# Designing a minibinder against a plasmid stabilization system protein

The target was a plasmid stabilization system protein from Gammaproteobacteria.

Target sequence: MRFEYSFAFRDQLHDRFYYLARHIGQIATQELLDSFIAGFEGRVNGHPESTPLCIEAADLGFTTYHDYVDPKLQLRAIYRFSESEGIVYPLLFLSTKQSIRQALIQYCLRQ

Starting binder: MSIKEKILRAKDGTKYPAWLVLVSMPVYIAFDPDATKEEKLEAAENLIKALDKLKGEEEEEAEEDMKELREMAEEIIEEIEEEEQ

Predicted complex (target, then binder):
Amino acid sequence: MRFEYSFAFRDQLHDRFYYLARHIGQIATQELLDSFIAGFEGRVNGHPESTPLCIEAADLGFTTYHDYVDPKLQLRAIYRFSESEGIVYPLLFLSTKQSIRQALIQYCLRQ
Amino acid sequence: MSIKEKILRAKDGTKYPAWLVLVSMPVYIAFDPDATKEEKLEAAENLIKALDKLKGEEEEEAEEDMKELREMAEEIIEEIEEEEQ
């Protein structure tokens, strides 16, 4: 199964990287975020619809988005799956403390 | 276009494979003109380490891009070490 990450996802990952690197250094930060990505892809690979639908996305008319949460790291990925392409499209990378609705609105306004 | 230029000039709407997402942050720091020498050295080391973990796990075209990035990271380290002499 293929993954194609959005620019917004990468940009949000970079913001988190900068924040964490000031506290634990670049290498430890890389390892932490790599672990999140590995856990995310491991959960979604083969079972892309096993996570809850993203209610906030559905409220905005985007009914196929799912919400993956890593509760240990308190990080999340908002993504969709294209069955016809066999591709997962991770859209947003957020902490569990961030508003998903506000992040989706900001994403839409930048498009 | 070189892999460095692809990473640094990416725009909204660009889609990334997982390996590129994972290495993009050390690339941004290593080539940031405002980063300190210490920050650049740490980023270049991090980039080499990340690329070594990925070696042999991707398609041939991606492997060539990763080799190019590794060489650039080594050049950054050498350049900084020469300035300290």
């Amino acid at each position: 199964m293929r993954f194609e990450y959005s620019f917004a996802f990468r940009d949000q990952l970079h913001d988190r990287f900068y924040y964490l690197a000031r506290h634990i250094g670049q290498i430890a930060t890389q390892e932490l975020l790599d672990s999140f990505i590995a856990g995310f892809e491991g959960r979604v690979n083969g079972h892309p619809e096993s996570t809850p639908l993203c209610i906030e996305a559905a409220d905005l008319g985007f009914t196929t988005y799912h919400d993956y949460v890593d509760p240990k790291l308190q990080l999340r990925a908002i993504y969709r799956f294209s069955e016809s392409e066999g591709i997962v499209y991770p859209l947003l990378f957020l902490s569990t403390k961030q508003s998903i609705r506000q992040a989706l609105i900001q994403y839409c306004l930048r498009q | 276009m070189s892999i460095k230029e692809k990473i640094l000039r990416a725009k909204d709407g660009t889609k990334y494979p997982a390996w590129l997402v994972l290495v993009s942050m050390p690339v941004y720091i290593a080539f940031d003109p405002d980063a300190t020498k210490e920050e650049k050295l740490e980023a270049a080391e991090n980039l080499i380490k990340a690329l070594d973990k990925l070696k042999g796990e991707e398609e041939e075209e991606a492997e060539e891009d990763m080799k190019e990035l590794r060489e650039m990271a080594e050049e950054i380290i050498e350049e900084i070490e020469e300035e300290e002499q």

All structures and binding effects here were predicted from computer-built interfaces, not measured.

## The binder's loop and neighboring helices

The first variant changed binder aspartate 12 to methionine and glutamate 39 to aspartate. Asp12, in the loop, grazed target Phe7 and Arg110, while the backbone of Glu39, in helix 3, hydrogen-bonded to target Gln26. Predicted binding was weaker, so the starting design remained the incumbent. The variant could not be placed reliably on the target, and neither mutation could be blamed alone.

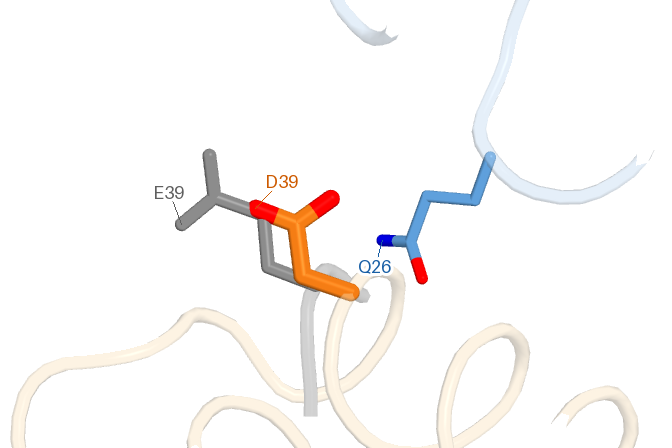
Glutamate 39 to aspartate beside target Gln26, with the old side chain gray, the new one orange and target residues blue. These views use one predicted model apiece and draw its polar contacts as dashes; the text goes by what most predictions agree on, which may be fewer bonds.

Next came leucine 22 to phenylalanine in helix 2. The leucine lay against target Asp34 and Ile37, its backbone hydrogen-bonded to target Gln30. Predicted affinity fell sharply. No trustworthy binding mode emerged, perhaps because the site could not accommodate a rigid aromatic ring.

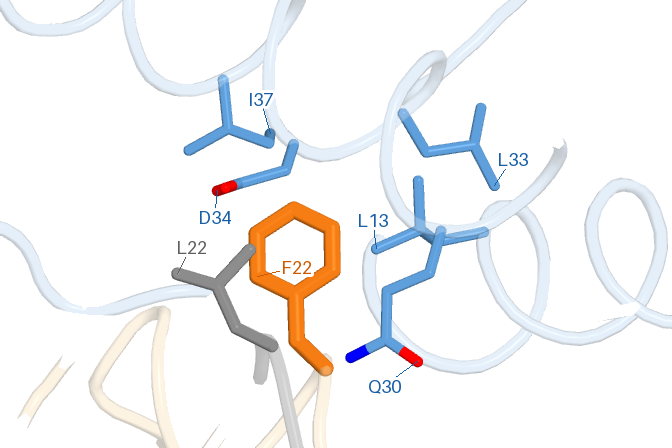
Leucine 22 to phenylalanine, with target Gln30, Asp34 and Ile37.

Another variant mutated the loop's tyrosine 16 to glutamate. The tyrosine touched target Tyr5, Ser6, Phe7 and Arg10, hydrogen-bonding to Arg10 and, backbone to backbone, to Tyr5. The mutation was predicted to be strongly deleterious. The modelled complex was uncertain, but a charge complementary to target Arg10 was apparently no substitute for a broad nonpolar surface.

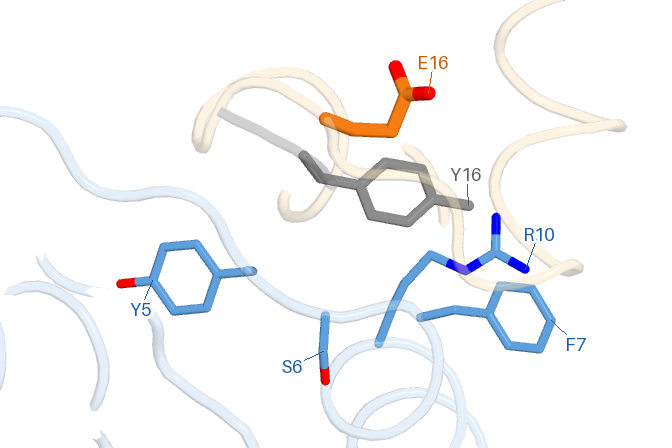
Tyrosine 16 to glutamate, overlaid on the earlier pose, with target Tyr5, Phe7 and Arg10.

Changing tyrosine 16 to methionine put the same contacts at stake. Predicted affinity increased, and this variant became the incumbent. Met16 kept the backbone bond and touched target Tyr5, Phe7 and Arg10, giving up Ser6 and the Arg10 hydrogen bond. Binder Tyr28 also stopped leaning on target Arg10, and binder Ala43 lost its backbone bond to target Gln26. A flexible, nonpolar chain may have fitted better, though the contacts alone did not explain the gain.

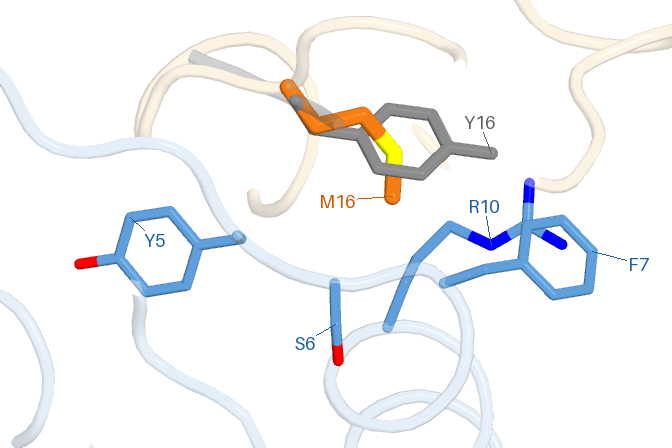
Tyrosine 16 to methionine, with target Tyr5, Ser6, Phe7 and Arg10.

## Helix 2 and its flanks

Two helix 2 mutations came together: alanine 18 to leucine and leucine 22 to isoleucine. Ala18 rested on target Tyr5, and Leu22 met target Gln30, Asp34 and Ile37. Predicted binding was much weaker than the incumbent's, with no dependable placement. Extra bulk at 18 or branching near the backbone at 22 could have spoiled the fit.

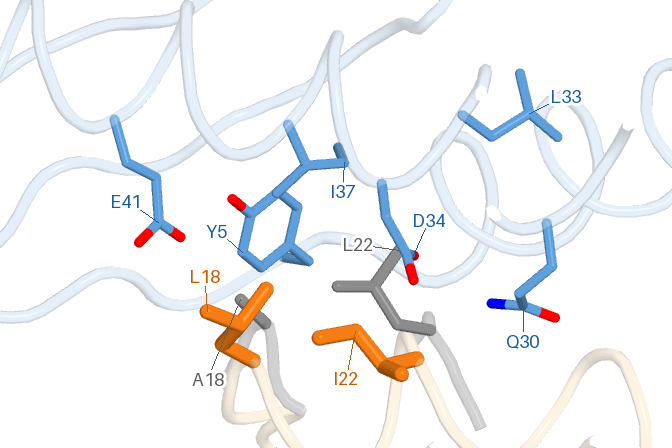
Alanine 18 to leucine and leucine 22 to isoleucine, with target Tyr5, Asp34 and Ile37.

Farther along the helix, methionine 25 to isoleucine replaced a residue nestled against target His14, Phe17 and Tyr18. Predicted affinity decreased. Ile25 retained the first two partners but not Tyr18, and its shorter, branched chain probably followed this aromatic surface less well.

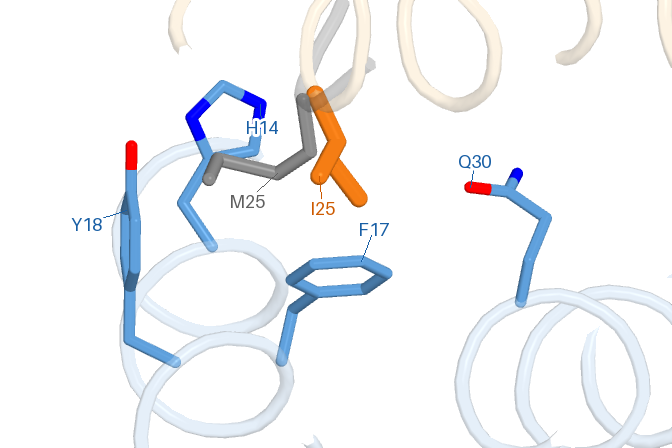
Methionine 25 to isoleucine, with target His14, Phe17 and Tyr18.

The next variant combined methionine 16 to glycine with glutamate 39 to tyrosine. Met16 covered target Tyr5, Phe7 and Arg10, and Glu39 made its backbone bond to target Gln26. The pair was predicted to be highly deleterious, and the binder's position was uncertain. Glycine plausibly removed packing and loosened the loop, although the tyrosine may also have contributed.

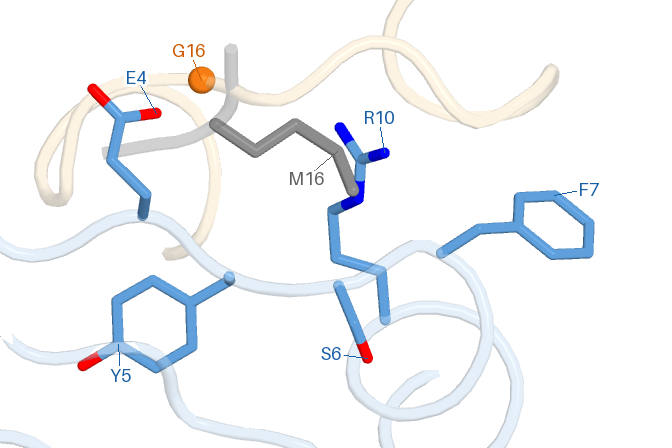
Methionine 16 to glycine, with target Tyr5, Phe7 and Arg10.

In helix 3, lysine 49 to arginine altered a residue that only brushed target Ile27. The mutation was predicted to be neutral and was not kept. Arg49 settled against Ile27 and formed a salt bridge with target Glu31. Such charge pairs compete with water, which may be why the added contacts made little difference.

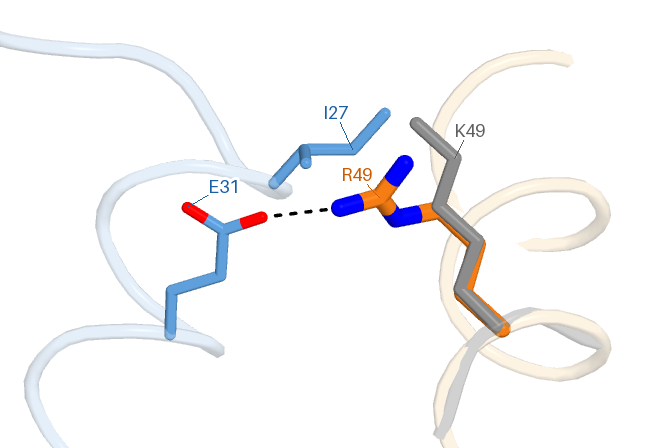
Lysine 49 to arginine, with target Ile27 and Glu31.

Alanine 18 to leucine then appeared alone, at the contact with target Tyr5. Predicted affinity dropped steeply, and no reliable complex was found. This mutation was thus damaging without the change at 22, suggesting that the binder had little spare room at 18.

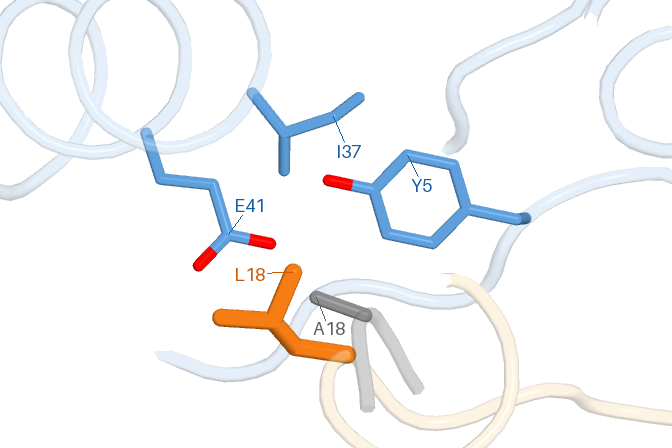
Alanine 18 to leucine, with target Tyr5, Ile37 and Glu41.

Methionine 25 to leucine revisited the binder's contact with target His14, Phe17 and Tyr18. Predicted binding was far weaker. Leu25 kept His14 and Phe17, left Tyr18 and reached target Leu13 and Gln30. New neighbors did not mean a better fit, and methionine's unbranched shape may have mattered more than hydrophobicity alone.

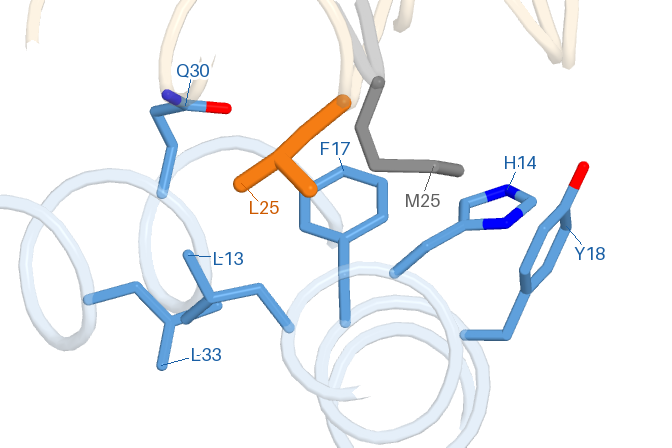
Methionine 25 to leucine, with target Leu13, His14, Phe17, Tyr18 and Gln30.

## Helix 3 against target Gln26 to Gln30

Binder glutamate 42 was mutated to asparagine. The glutamate lay along target Gln26 and hydrogen-bonded to its backbone. The change was predicted to be deleterious. Asn42 hardly reached Gln26, and binder Met25 lost contact with target Tyr18. The shorter, uncharged side chain was probably less able to meet the backbone at the start of this target helix.

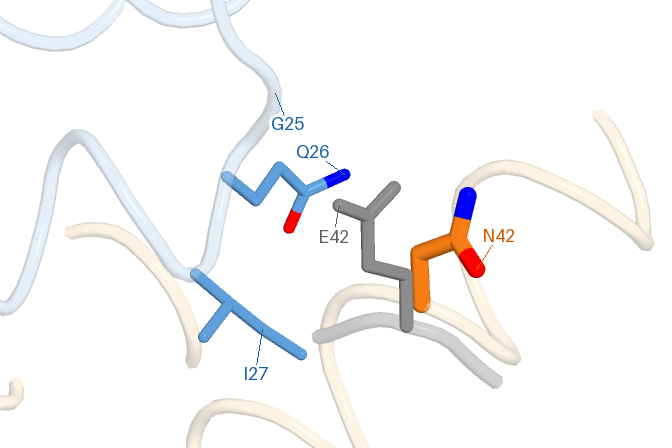
Glutamate 42 to asparagine, with target Gly25, Gln26 and Ile27.

One turn along came asparagine 46 to threonine. The asparagine touched target Ile27 and Gln30, hydrogen-bonding to the latter. Predicted affinity rose greatly, making this the new incumbent. Thr46 lacked that hydrogen bond but contacted target Gln26, Ile27 and Gln30. Binder Ala43 regained its backbone bond to Gln26, and binder Met25 traded target Tyr18 for Leu13 and Leu33. The compact, partly nonpolar threonine may have let the helices seat more snugly.

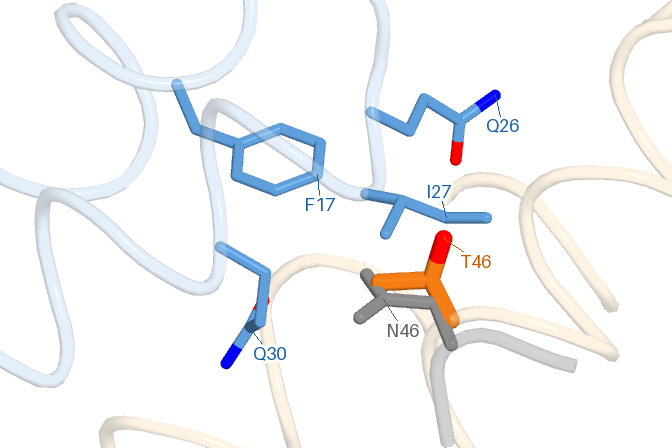
Asparagine 46 to threonine, with target Gln26, Ile27 and Gln30.

## Around target Phe7 and His14

Aspartate 12 to proline was paired with tyrosine 28 to histidine. Binder Asp12 skimmed target Phe7, while Tyr28, in helix 2, touched target His14 and hydrogen-bonded to target Arg10. Together they were predicted to be beneficial, and both were carried forward. Pro12 rested against Phe7, and His28 kept the His14 contact without the Arg10 bond. Proline might have stiffened the loop while adding nonpolar contact, but neither mutation was tested alone.

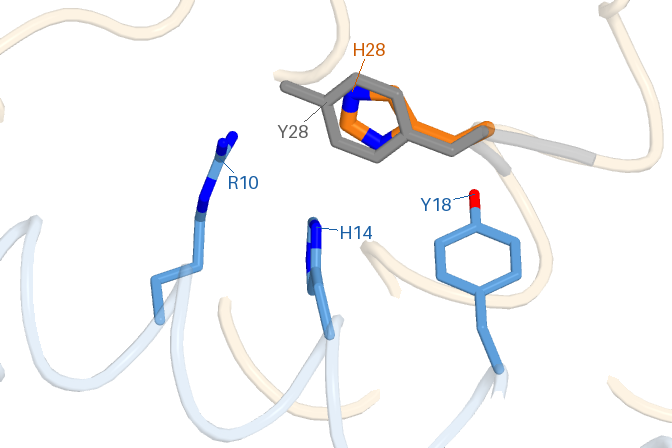
Tyrosine 28 to histidine, with target Arg10, His14 and Tyr18.

Methionine 25 to isoleucine was tried on this incumbent, where the methionine met target Leu13, His14 and Phe17. Predicted binding weakened greatly. Ile25 had the same partners, although binder Glu45 lost touch with target Ile27. The local contacts did not explain the drop, but a preference for an unbranched chain fitted every result at 25.

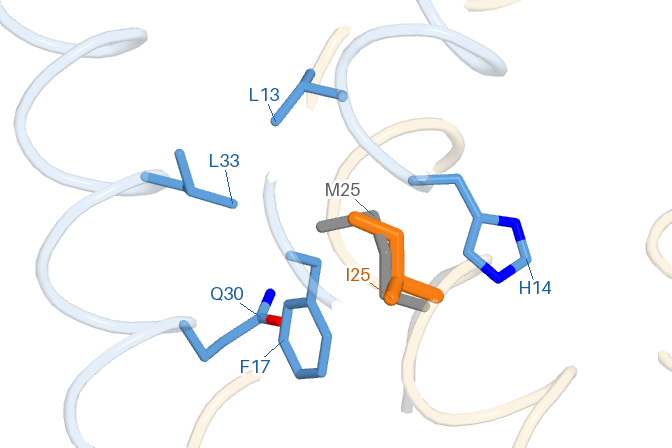
Methionine 25 to isoleucine, with target Leu13, His14 and Phe17.

## Helix 3 beside target Ile27

The reverse mutation at 46, threonine to asparagine, replaced a residue now touching target Ile27 and Gln30. Predicted affinity decreased, so threonine stayed. The hydrogen bond to Gln30 returned, but binder Met16, Val21 and Ile29 lost contact with target Phe7, Arg10 and Tyr18, respectively. Val21 gained target Leu13, and binder Lys15 approached the like-charged target Arg80. Asparagine's hydrogen bond seemed to come at the expense of the wider fit.

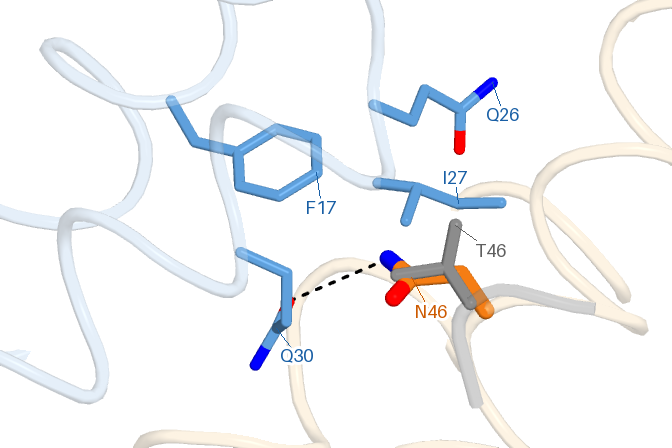
Threonine 46 to asparagine, with target Gln26, Ile27 and Gln30.

Lysine 49 to arginine recurred, with the lysine now resting on target Ile27. Predicted binding was essentially unchanged, and the incumbent stood. Arg49 made the same contact, suggesting that either residue's hydrocarbon stem could serve.

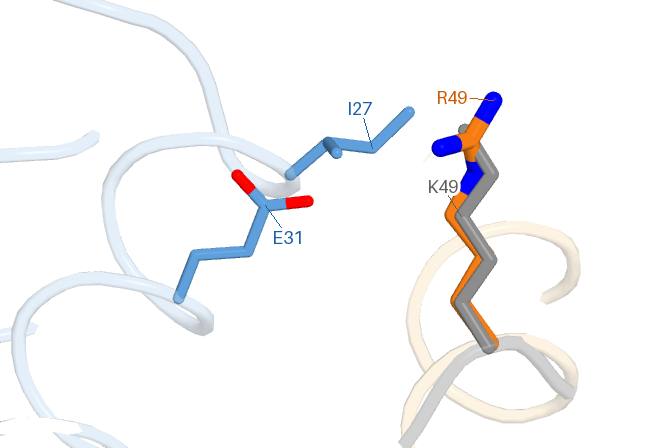
Lysine 49 to arginine, with target Ile27 and Glu31.

## The loop beside target Phe7

Binder alanine 10, which lightly touched target Phe7 and Arg10, was changed to isoleucine. The effect was predicted to be neutral, so alanine remained. Ile10 made fuller contact with Phe7, but perhaps added little where binder Pro12 and Met16 already met that residue.

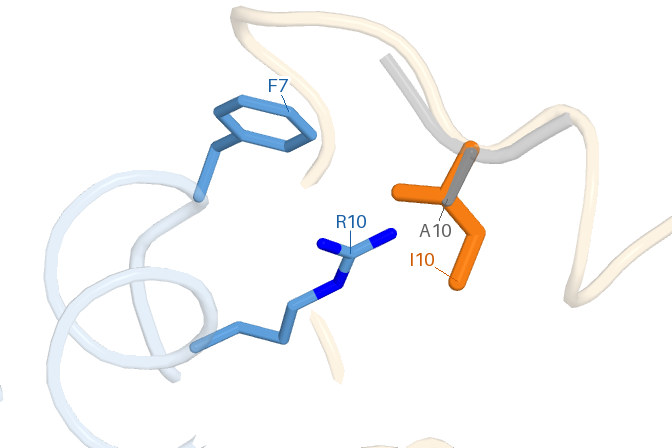
Alanine 10 to isoleucine, with target Phe7 and Arg10.

## The whole interface

The best design carried Pro12, Met16, His28 and Thr46. Its interface was modelled with confidence, and its predicted binding was much stronger than the starting design's.

Final binder: MSIKEKILRAKPGTKMPAWLVLVSMPVHIAFDPDATKEEKLEAAETLIKALDKLKGEEEEEAEEDMKELREMAEEIIEEIEEEEQ

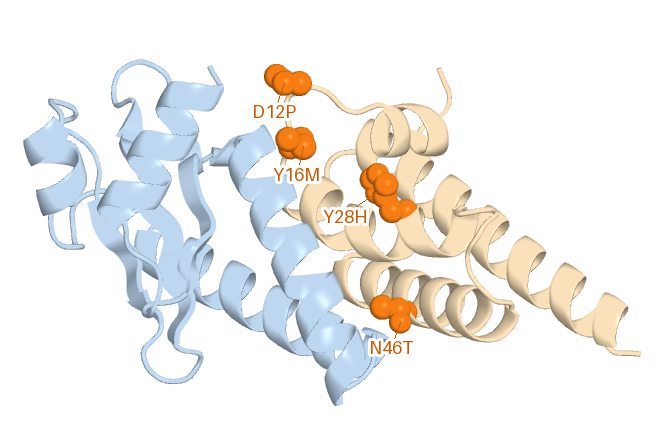
The final complex, target pale blue and binder pale orange, with side chains changed from the start as orange spheres.

Overall, the predictions favored well-fitted packing over extra polar bonds. Around target Tyr5, Phe7 and Arg10, they preferred a flexible, nonpolar methionine at binder position 16 and a small alanine at 18. Helix 2 did best with Leu22 against target Asp34 and Ile37, and unbranched Met25 against target Leu13, His14 and Phe17. In helix 3, a long Glu42 reached the backbone of target Gln26, and a compact Thr46 suited target Ile27 and Gln30. Binder Pro12 and His28 were supported only as a pair, while positions 10 and 49 tolerated the substitutions tried.

The predictions argued against glutamate at 16, added bulk at 18 or 22, branched side chains at 25, and asparagine at 42 or 46.